# Mutating a nanobody against an Hsp20 family protein

The target is an Hsp20/alpha crystallin family protein from a Gammaproteobacteria bacterium.

Target sequence: MWAQALEMLGEADRLQRRFFTGTEARGRHVPVWEPPVDIFSDGDDIWLFFAVPGVSTEQTEVSVDESGAIVVRGERRLPLPARSGSIRRLEIPHGRFERRVPLPPGRFELFARQLDRGCLVIGLRRIA

Starting nanobody, numbered sequentially along the chain: QVQLVESGGGSVQAGGSLRLSCAASGSVNSILVLGWFRQAPGKEREGVAALGKDDGSTYYANSVKGRFTVSLDNAKNTVYLQMNSLKPEDTALYYCAALALIIDTGTGKGNYTYWGQGTQVTVSA

Every structure here is predicted, and every effect on binding is computed from those models rather than measured.

## 1. Mutant p.Thr105Leu + p.Gly108Thr

In the binder's CDR3 loop, Thr105 rests against target Gly68, Leu103 and Phe108 and hydrogen-bonds to the backbone of target Gly106, while binder Gly108 grazes target Val64 to Glu66. What happens when both grow?

The mutant ranks worse, with no reliable placement on the target, so the starting design remains the template, the base for further mutations. Leucine lacks threonine's hydroxyl, so a lost hydrogen bond may contribute.

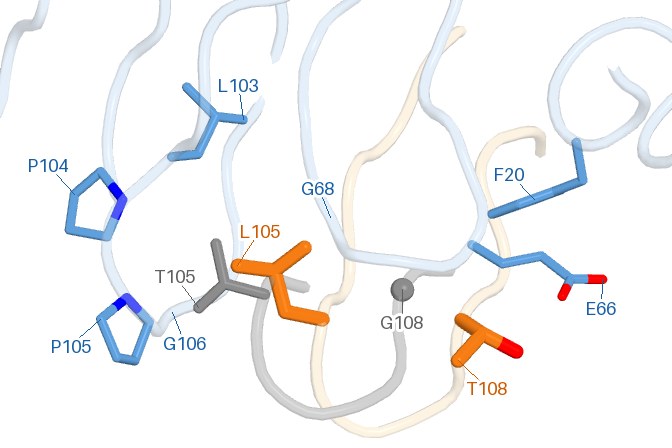
The p.Thr105Leu + p.Gly108Thr sites near target Glu66, Leu103 and Gly106, with old side chains gray, new ones orange and target residues blue. The close-ups each come from a single predicted structure, whose polar contacts are dashed; only those that persist from model to model count as bonds in the text.

## 2. Mutant p.Asp55Asn + p.Tyr59Arg + p.Ile102Val + p.Ile103Asn

In CDR2, Asp55 brushes target Arg14 and Tyr59 leans on target Leu9. In CDR3, Ile102 meets target Glu109 and Ile127, while Ile103 touches target Val64 and Leu103 and pairs backbones with target Phe108. How does a more polar set fare?

It is predicted to weaken binding and is dropped. The model finds no convincing complex, perhaps because arginine and asparagine suit those hydrophobic surfaces poorly.

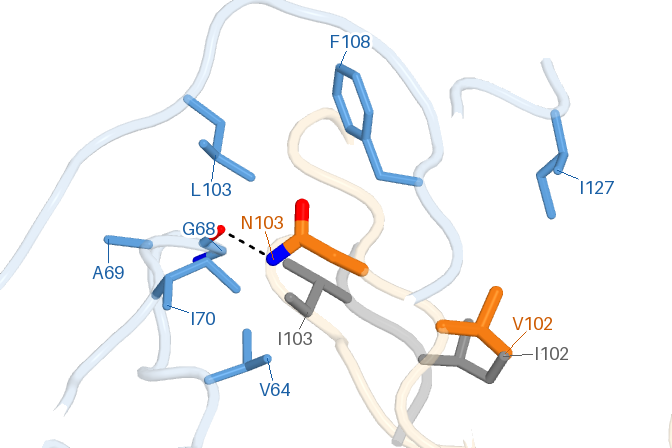
Mutations p.Ile103Asn + p.Ile102Val beside target Val64, Leu103, Phe108 and Ile127.

## 3. Mutant p.Ser27Asn + p.Leu99Tyr + p.Ile103Val + p.Gly108Tyr

Ser27 in CDR1 hydrogen-bonds to target Glu109, and Leu99 in CDR3 contacts target Trp2 and Phe20. Binder Ile103 and Gly108 both lie by target Val64. What comes of changing all four, two to tyrosine?

The result is a predicted loss, and the template stays. The rings might crowd the interface, but the binding position is too uncertain to tell.

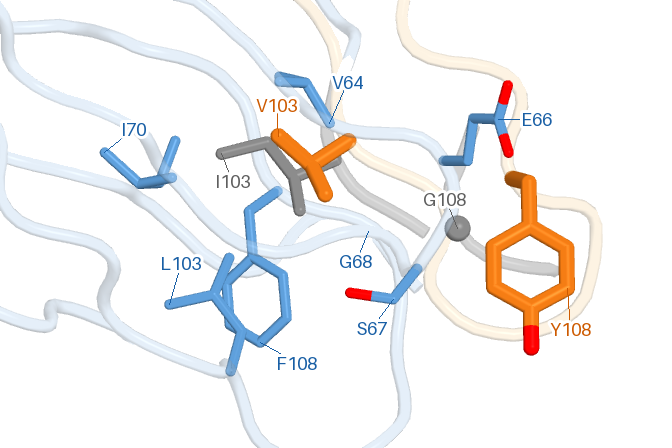
Target Val64, Glu66 and Leu103 around p.Ile103Val + p.Gly108Tyr.

## 4. Mutant p.Leu32Phe + p.Ile102Ala + p.Asp104Glu + p.Asn111Lys

Leu32 in CDR1 has no steady partner. In CDR3, Ile102 touches target Glu109 and Ile127, Asp104 forms a salt bridge with target Arg107, and Asn111 meets target Phe20. What if one shrinks and the others grow?

This combination ranks worse and is set aside, with no dependable contacts to inspect. Alanine probably gives up packing, and glutamate, though still negative, may misplace the charge.

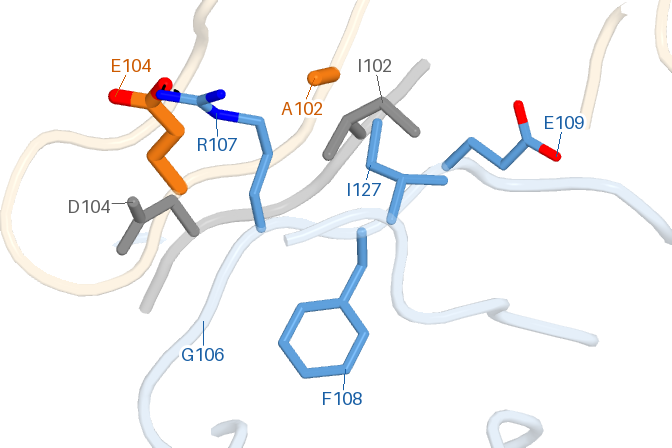
Mutations p.Asp104Glu + p.Ile102Ala with target Arg107, Glu109 and Ile127.

## 5. Mutant p.Leu32Ile + p.Val33Phe + p.Asp54Val + p.Thr105Met

Beside the unengaged binder Leu32, Val33 touches target Trp2. Asp54 in CDR2 forms a salt bridge with target Arg18, and binder Thr105 bonds to target Gly106. How does the target receive a greasier surface?

Predicted binding weakens, leaving the template unchanged. No clear complex emerges, and removing both a charge and a hydroxyl is one plausible cause.

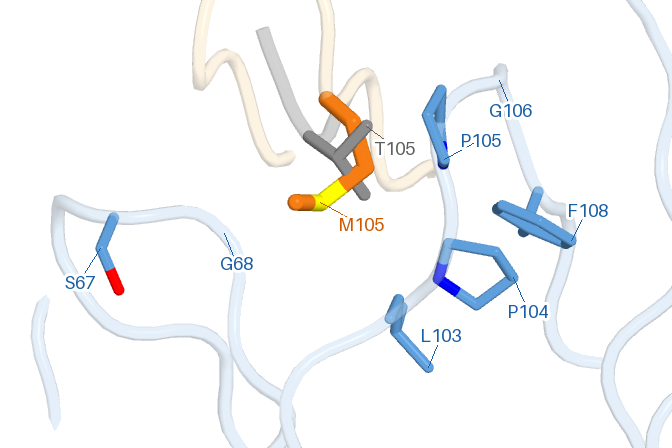
The p.Thr105Met site among target Gly68, Leu103 and Gly106.

## 6. Mutant p.Ala97Val + p.Thr105His

Ala97, at the base of CDR3, contacts target Trp2, while binder Thr105 lies against the target's Leu103 to Gly106 loop. Is there room for more at these sites?

Possibly not, since the pair ranks worse, cannot be placed reliably and is discarded. Histidine can hydrogen-bond, so its shape may be the problem, although the valine could also be responsible.

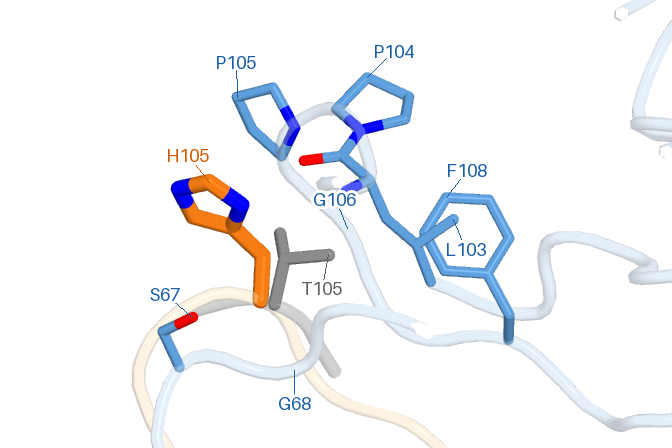
Mutation p.Thr105His facing target Leu103, Gly106 and Phe108.

## 7. Mutant p.Gly52Arg + p.Ile102Val

Gly52 in CDR2 makes no lasting contact, and binder Ile102 sits on target Glu109 and Ile127. What follows from adding a long cation and trimming a methyl group?

A predicted gain follows, and this mutant becomes the template. Binder Arg52 hydrogen-bonds to the backbone of target Leu9 and forms a salt bridge with target Glu11, despite the nearby positive charge of target Arg14. Binder Val102 only skims the surface, while binder Tyr114 gains a hydrogen bond to target Glu109. The arginine's contacts offer a likely explanation, but neither mutation is tested alone.

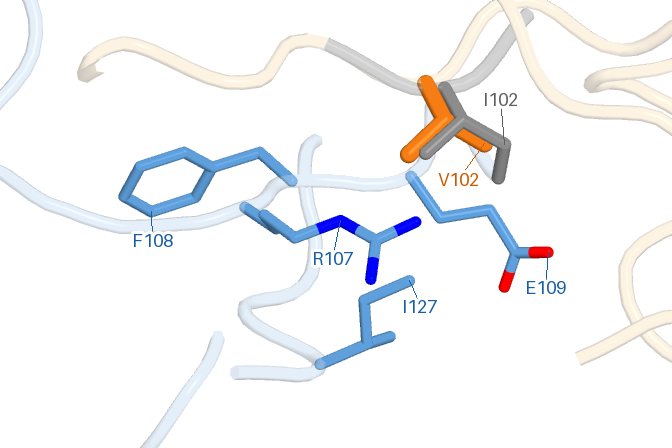
Mutation p.Ile102Val beside target Arg107, Phe108, Glu109 and Ile127.

## 8. Mutant p.Tyr59Pro + p.Thr105Met + p.Lys109Thr + p.Tyr112Asp

Binder Tyr59 now covers target Gln4, Ala5, Met8 and Leu9, and binder Thr105 still bonds to target Gly106. In CDR3, Lys109 has no regular partner and Tyr112 grazes target Arg107. Where does replacing them lead?

It leads to a large predicted loss, without a trustworthy complex, and the template stands. Proline probably sacrifices the ring's packing and may distort the binder's backbone, while methionine again removes the hydroxyl.

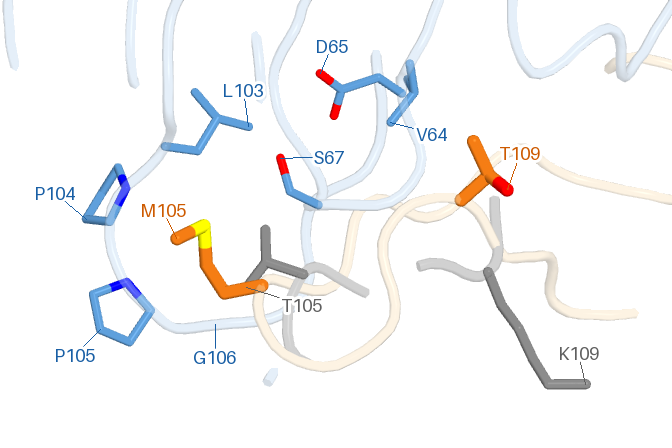
Mutations p.Thr105Met + p.Lys109Thr with target Val64, Leu103 and Gly106.

## 9. Mutant p.Asn29Asp + p.Leu32Glu + p.Arg52Gly + p.Val102Ile

In CDR1, Asn29 hydrogen-bonds to the backbone of target Phe111 and Leu32 remains unengaged. Binder Arg52 holds target Leu9 and Glu11, and binder Val102 skims target Ile127. What do two acids and two reversions bring?

They rank worse and are not kept. Binder Asp29 merely brushes target Phe111, as does binder Glu32 with target Val62. Binder Ile102 regains target Ile127, but Gly52 loses the arginine's contacts and binder Tyr59 leaves target Gln4. Charged carboxylates cannot donate hydrogen bonds, which may add to the cost.

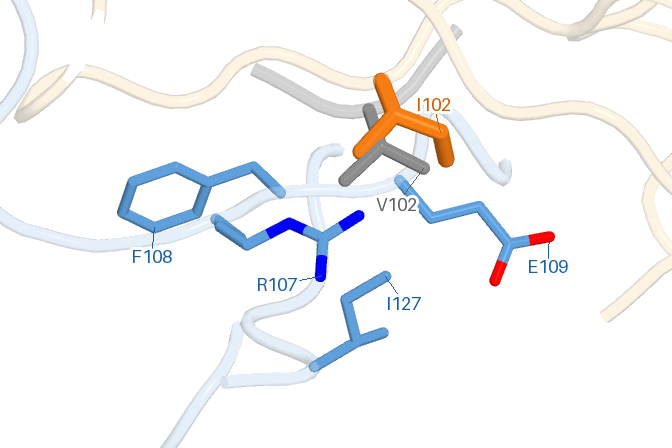
Target Arg107, Glu109 and Ile127 around p.Val102Ile.

## 10. Mutant p.Asn29Ala + p.Leu32Gln + p.Asp54Asn + p.Thr105Ser

Binder Asn29 bonds to target Phe111, while binder Leu32 and Asp54 lack steady partners in this template. Binder Thr105 touches target Leu103 and Phe108 and bonds to target Gly106. How do four neutral replacements compare?

They are predicted to strengthen binding, and all enter the template. The target's backbone now hydrogen-bonds at Val62 to binder Gln32, at Thr60 to binder Asn54, and at Pro104 and Gly106 to binder Ser105. Binder Ala29 nestles against target Phe111 and Ala112, and binder Leu101 reaches target Val62.

Together these contacts seem to outweigh the loss of binder Arg52's packing against target Glu11 and binder Tyr114's bond to target Glu109. Amides and hydroxyls both donate and accept hydrogen bonds, which probably suits exposed backbone.

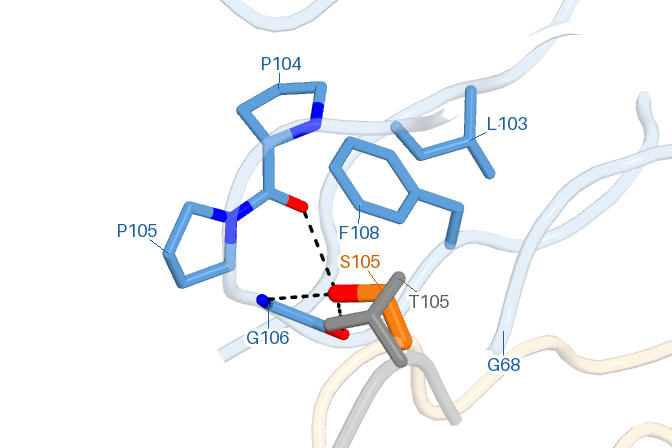
Mutation p.Thr105Ser beside target Leu103, Pro104 and Gly106.

## 11. Mutant p.Arg52Tyr + p.Ile103Val + p.Gly108Pro + p.Tyr114Val

Binder Arg52 bonds to target Leu9, and binder Ile103 lies against target Val64, Ile70 and Leu103. In CDR3, Gly108 grazes target Glu66 and Tyr114 has no stable contact. What does reshaping these positions do?

The mutant ranks far worse, so the template is retained. The binder shifts: its Tyr52 meets target Arg18 and Phe19, its Pro108 meets target Glu66, and its Val103 keeps the isoleucine's partners. Despite some gains, including binder Asp104's salt bridge to target Arg107, binder Phe37 loses target Met1 and binder Tyr59 loses target Ala5 and Met8. That loosening at the target's N-terminus may explain the result.

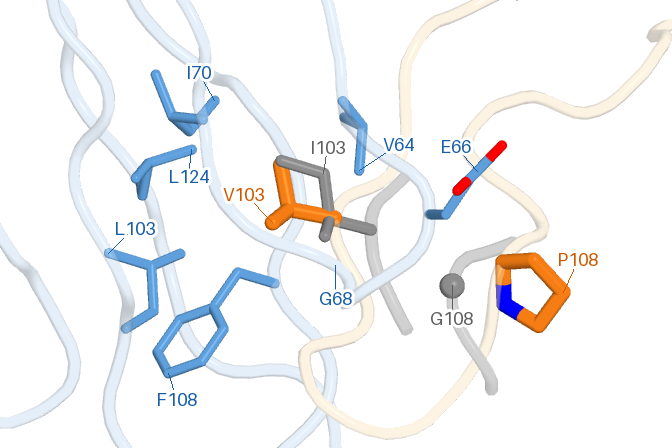
Mutations p.Ile103Val + p.Gly108Pro among target Val64, Glu66, Ile70 and Leu103.

## 12. Mutant p.Ser30Asp + p.Tyr59Ala + p.Asp104Tyr + p.Thr107Ile

Ser30 in CDR1 touches target Leu110, and binder Tyr59 covers target Ala5, Met8 and Leu9. In CDR3, Asp104 lies against target Arg107 and Thr107 brushes target Glu66. What if charge and bulk are redistributed?

The predicted loss is large, and nothing carries forward. With no credible complex, lost helix packing and a lost acid beside target Arg107 remain only suspects.

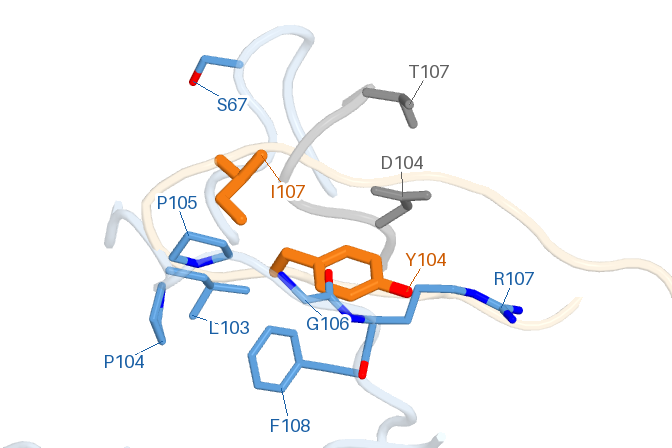
Mutations p.Asp104Tyr + p.Thr107Ile overlaid on the earlier design's pose, near target Ser67, Gly106 and Arg107.

## 13. Mutant p.Ser57Asn + p.Leu101Glu + p.Ser105Ala + p.Tyr114Phe

Ser57 in CDR2 skims target Leu9. In CDR3, Leu101 contacts target Val62 and Leu110, Ser105 bonds to target Pro104 and Gly106, and Tyr114 is unengaged. Which way does this set move the prediction?

Modelled binding weakens sharply, the binder's position becomes uncertain, and the template stays. Glutamate would put a charge against hydrophobic residues, and alanine's missing hydroxyl suggests that smallness alone may not suffice at binder position 105.

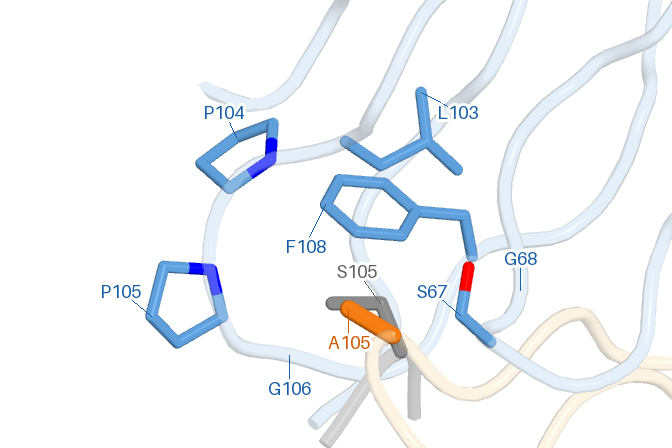
The p.Ser105Ala site with target Pro104, Pro105 and Gly106.

## 14. Mutant p.Ser27Tyr + p.Asn54Ile + p.Tyr59Asp + p.Asp104Gly

Binder Ser27 and Asn54 hydrogen-bond to target Glu109 and Thr60, respectively. Binder Tyr59 lies on the target's N-terminal helix, and binder Asp104 on target Arg107. Can quite different side chains serve here?

These rank far worse and are abandoned. No reliable arrangement appears, plausibly because hydrogen bonding and packing are disturbed across all three loops at once.

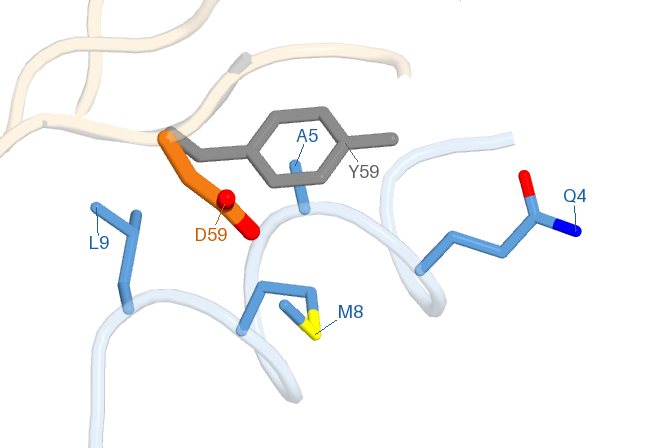
Mutation p.Tyr59Asp overlaid on the earlier design's pose, beside target Gln4, Ala5, Met8 and Leu9.

## 15. Mutant p.Val28Thr + p.Leu99Ile + p.Tyr112Gln + p.Thr113Tyr

Val28 in CDR1 and Tyr112 in CDR3 lack steady contacts. Binder Leu99 touches target Trp2 and Leu6, and Thr113 in CDR3 both touches and hydrogen-bonds to target Trp2. What happens when that tryptophan's neighbours change?

The mutant ranks better and becomes the template. The binder shifts, setting its Tyr113 on target Leu9 and giving its Asn54 a hydrogen bond to target Arg113. Binder Ile99 and Gln112 make only glancing contacts, and Thr28 no steady one. Binder Val33, Phe37 and Arg52 lose their packing against target Trp2, Met1 and Leu9, respectively. The new seating may fit better overall, but the contacts alone do not settle why.

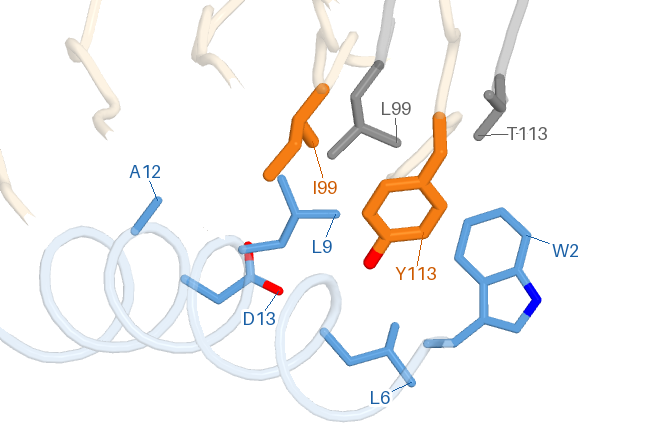
Mutations p.Thr113Tyr + p.Leu99Ile with target Trp2, Leu6, Leu9 and Asp13.

## The resulting design and what the target favors

The best design combines mutants 7, 10 and 15. It ranks far better than the start, though its predicted interface is only moderately confident.

Final sequence: QVQLVESGGGSVQAGGSLRLSCAASGSTASIQVLGWFRQAPGKEREGVAALRKNDGSTYYANSVKGRFTVSLDNAKNTVYLQMNSLKPEDTALYYCAAIALVIDSGTGKGNQYYWGQGTQVTVSA

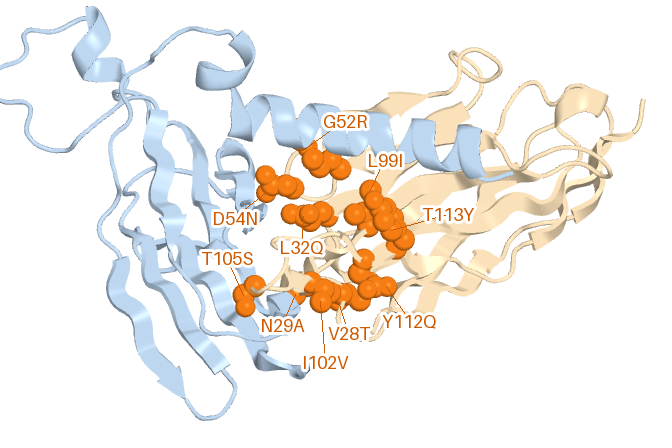
The whole final complex, with the target pale blue, the binder pale orange and side chains that differ from the start as orange spheres.

The predictions favor a binder that hydrogen-bonds to exposed target backbone, although every mutant changes several positions, so individual preferences are inferences. Binder Ser30 and Ile103 pair backbones with target Leu110 and Phe108, respectively. Neutral amides at binder positions 32 and 54 reach the backbone of target Val62, Thr60 and Thr57, and a small hydroxyl residue at binder position 105 suits target Pro104 and Gly106. Binder Ser27 and Asp104 supply polar partners for target Glu109 and Arg107.

Around these bonds, the models favor hydrophobic packing: binder Ala29 on target Phe111, binder Leu101 on target Val62, and binder Ile103 on target Val64, Ile70 and Leu103. The binder's aromatic Phe37, Tyr113 and Trp115 cover the target's N-terminal helix.

On the binder, the predictions argue against bulk or hydroxyl loss at 105, charge at 101, shortening Ile103, enlarging Gly108 and replacing Asp104. Every mutant that replaces binder Tyr59 also ranks worse, although that residue is not among the final design's main contacts.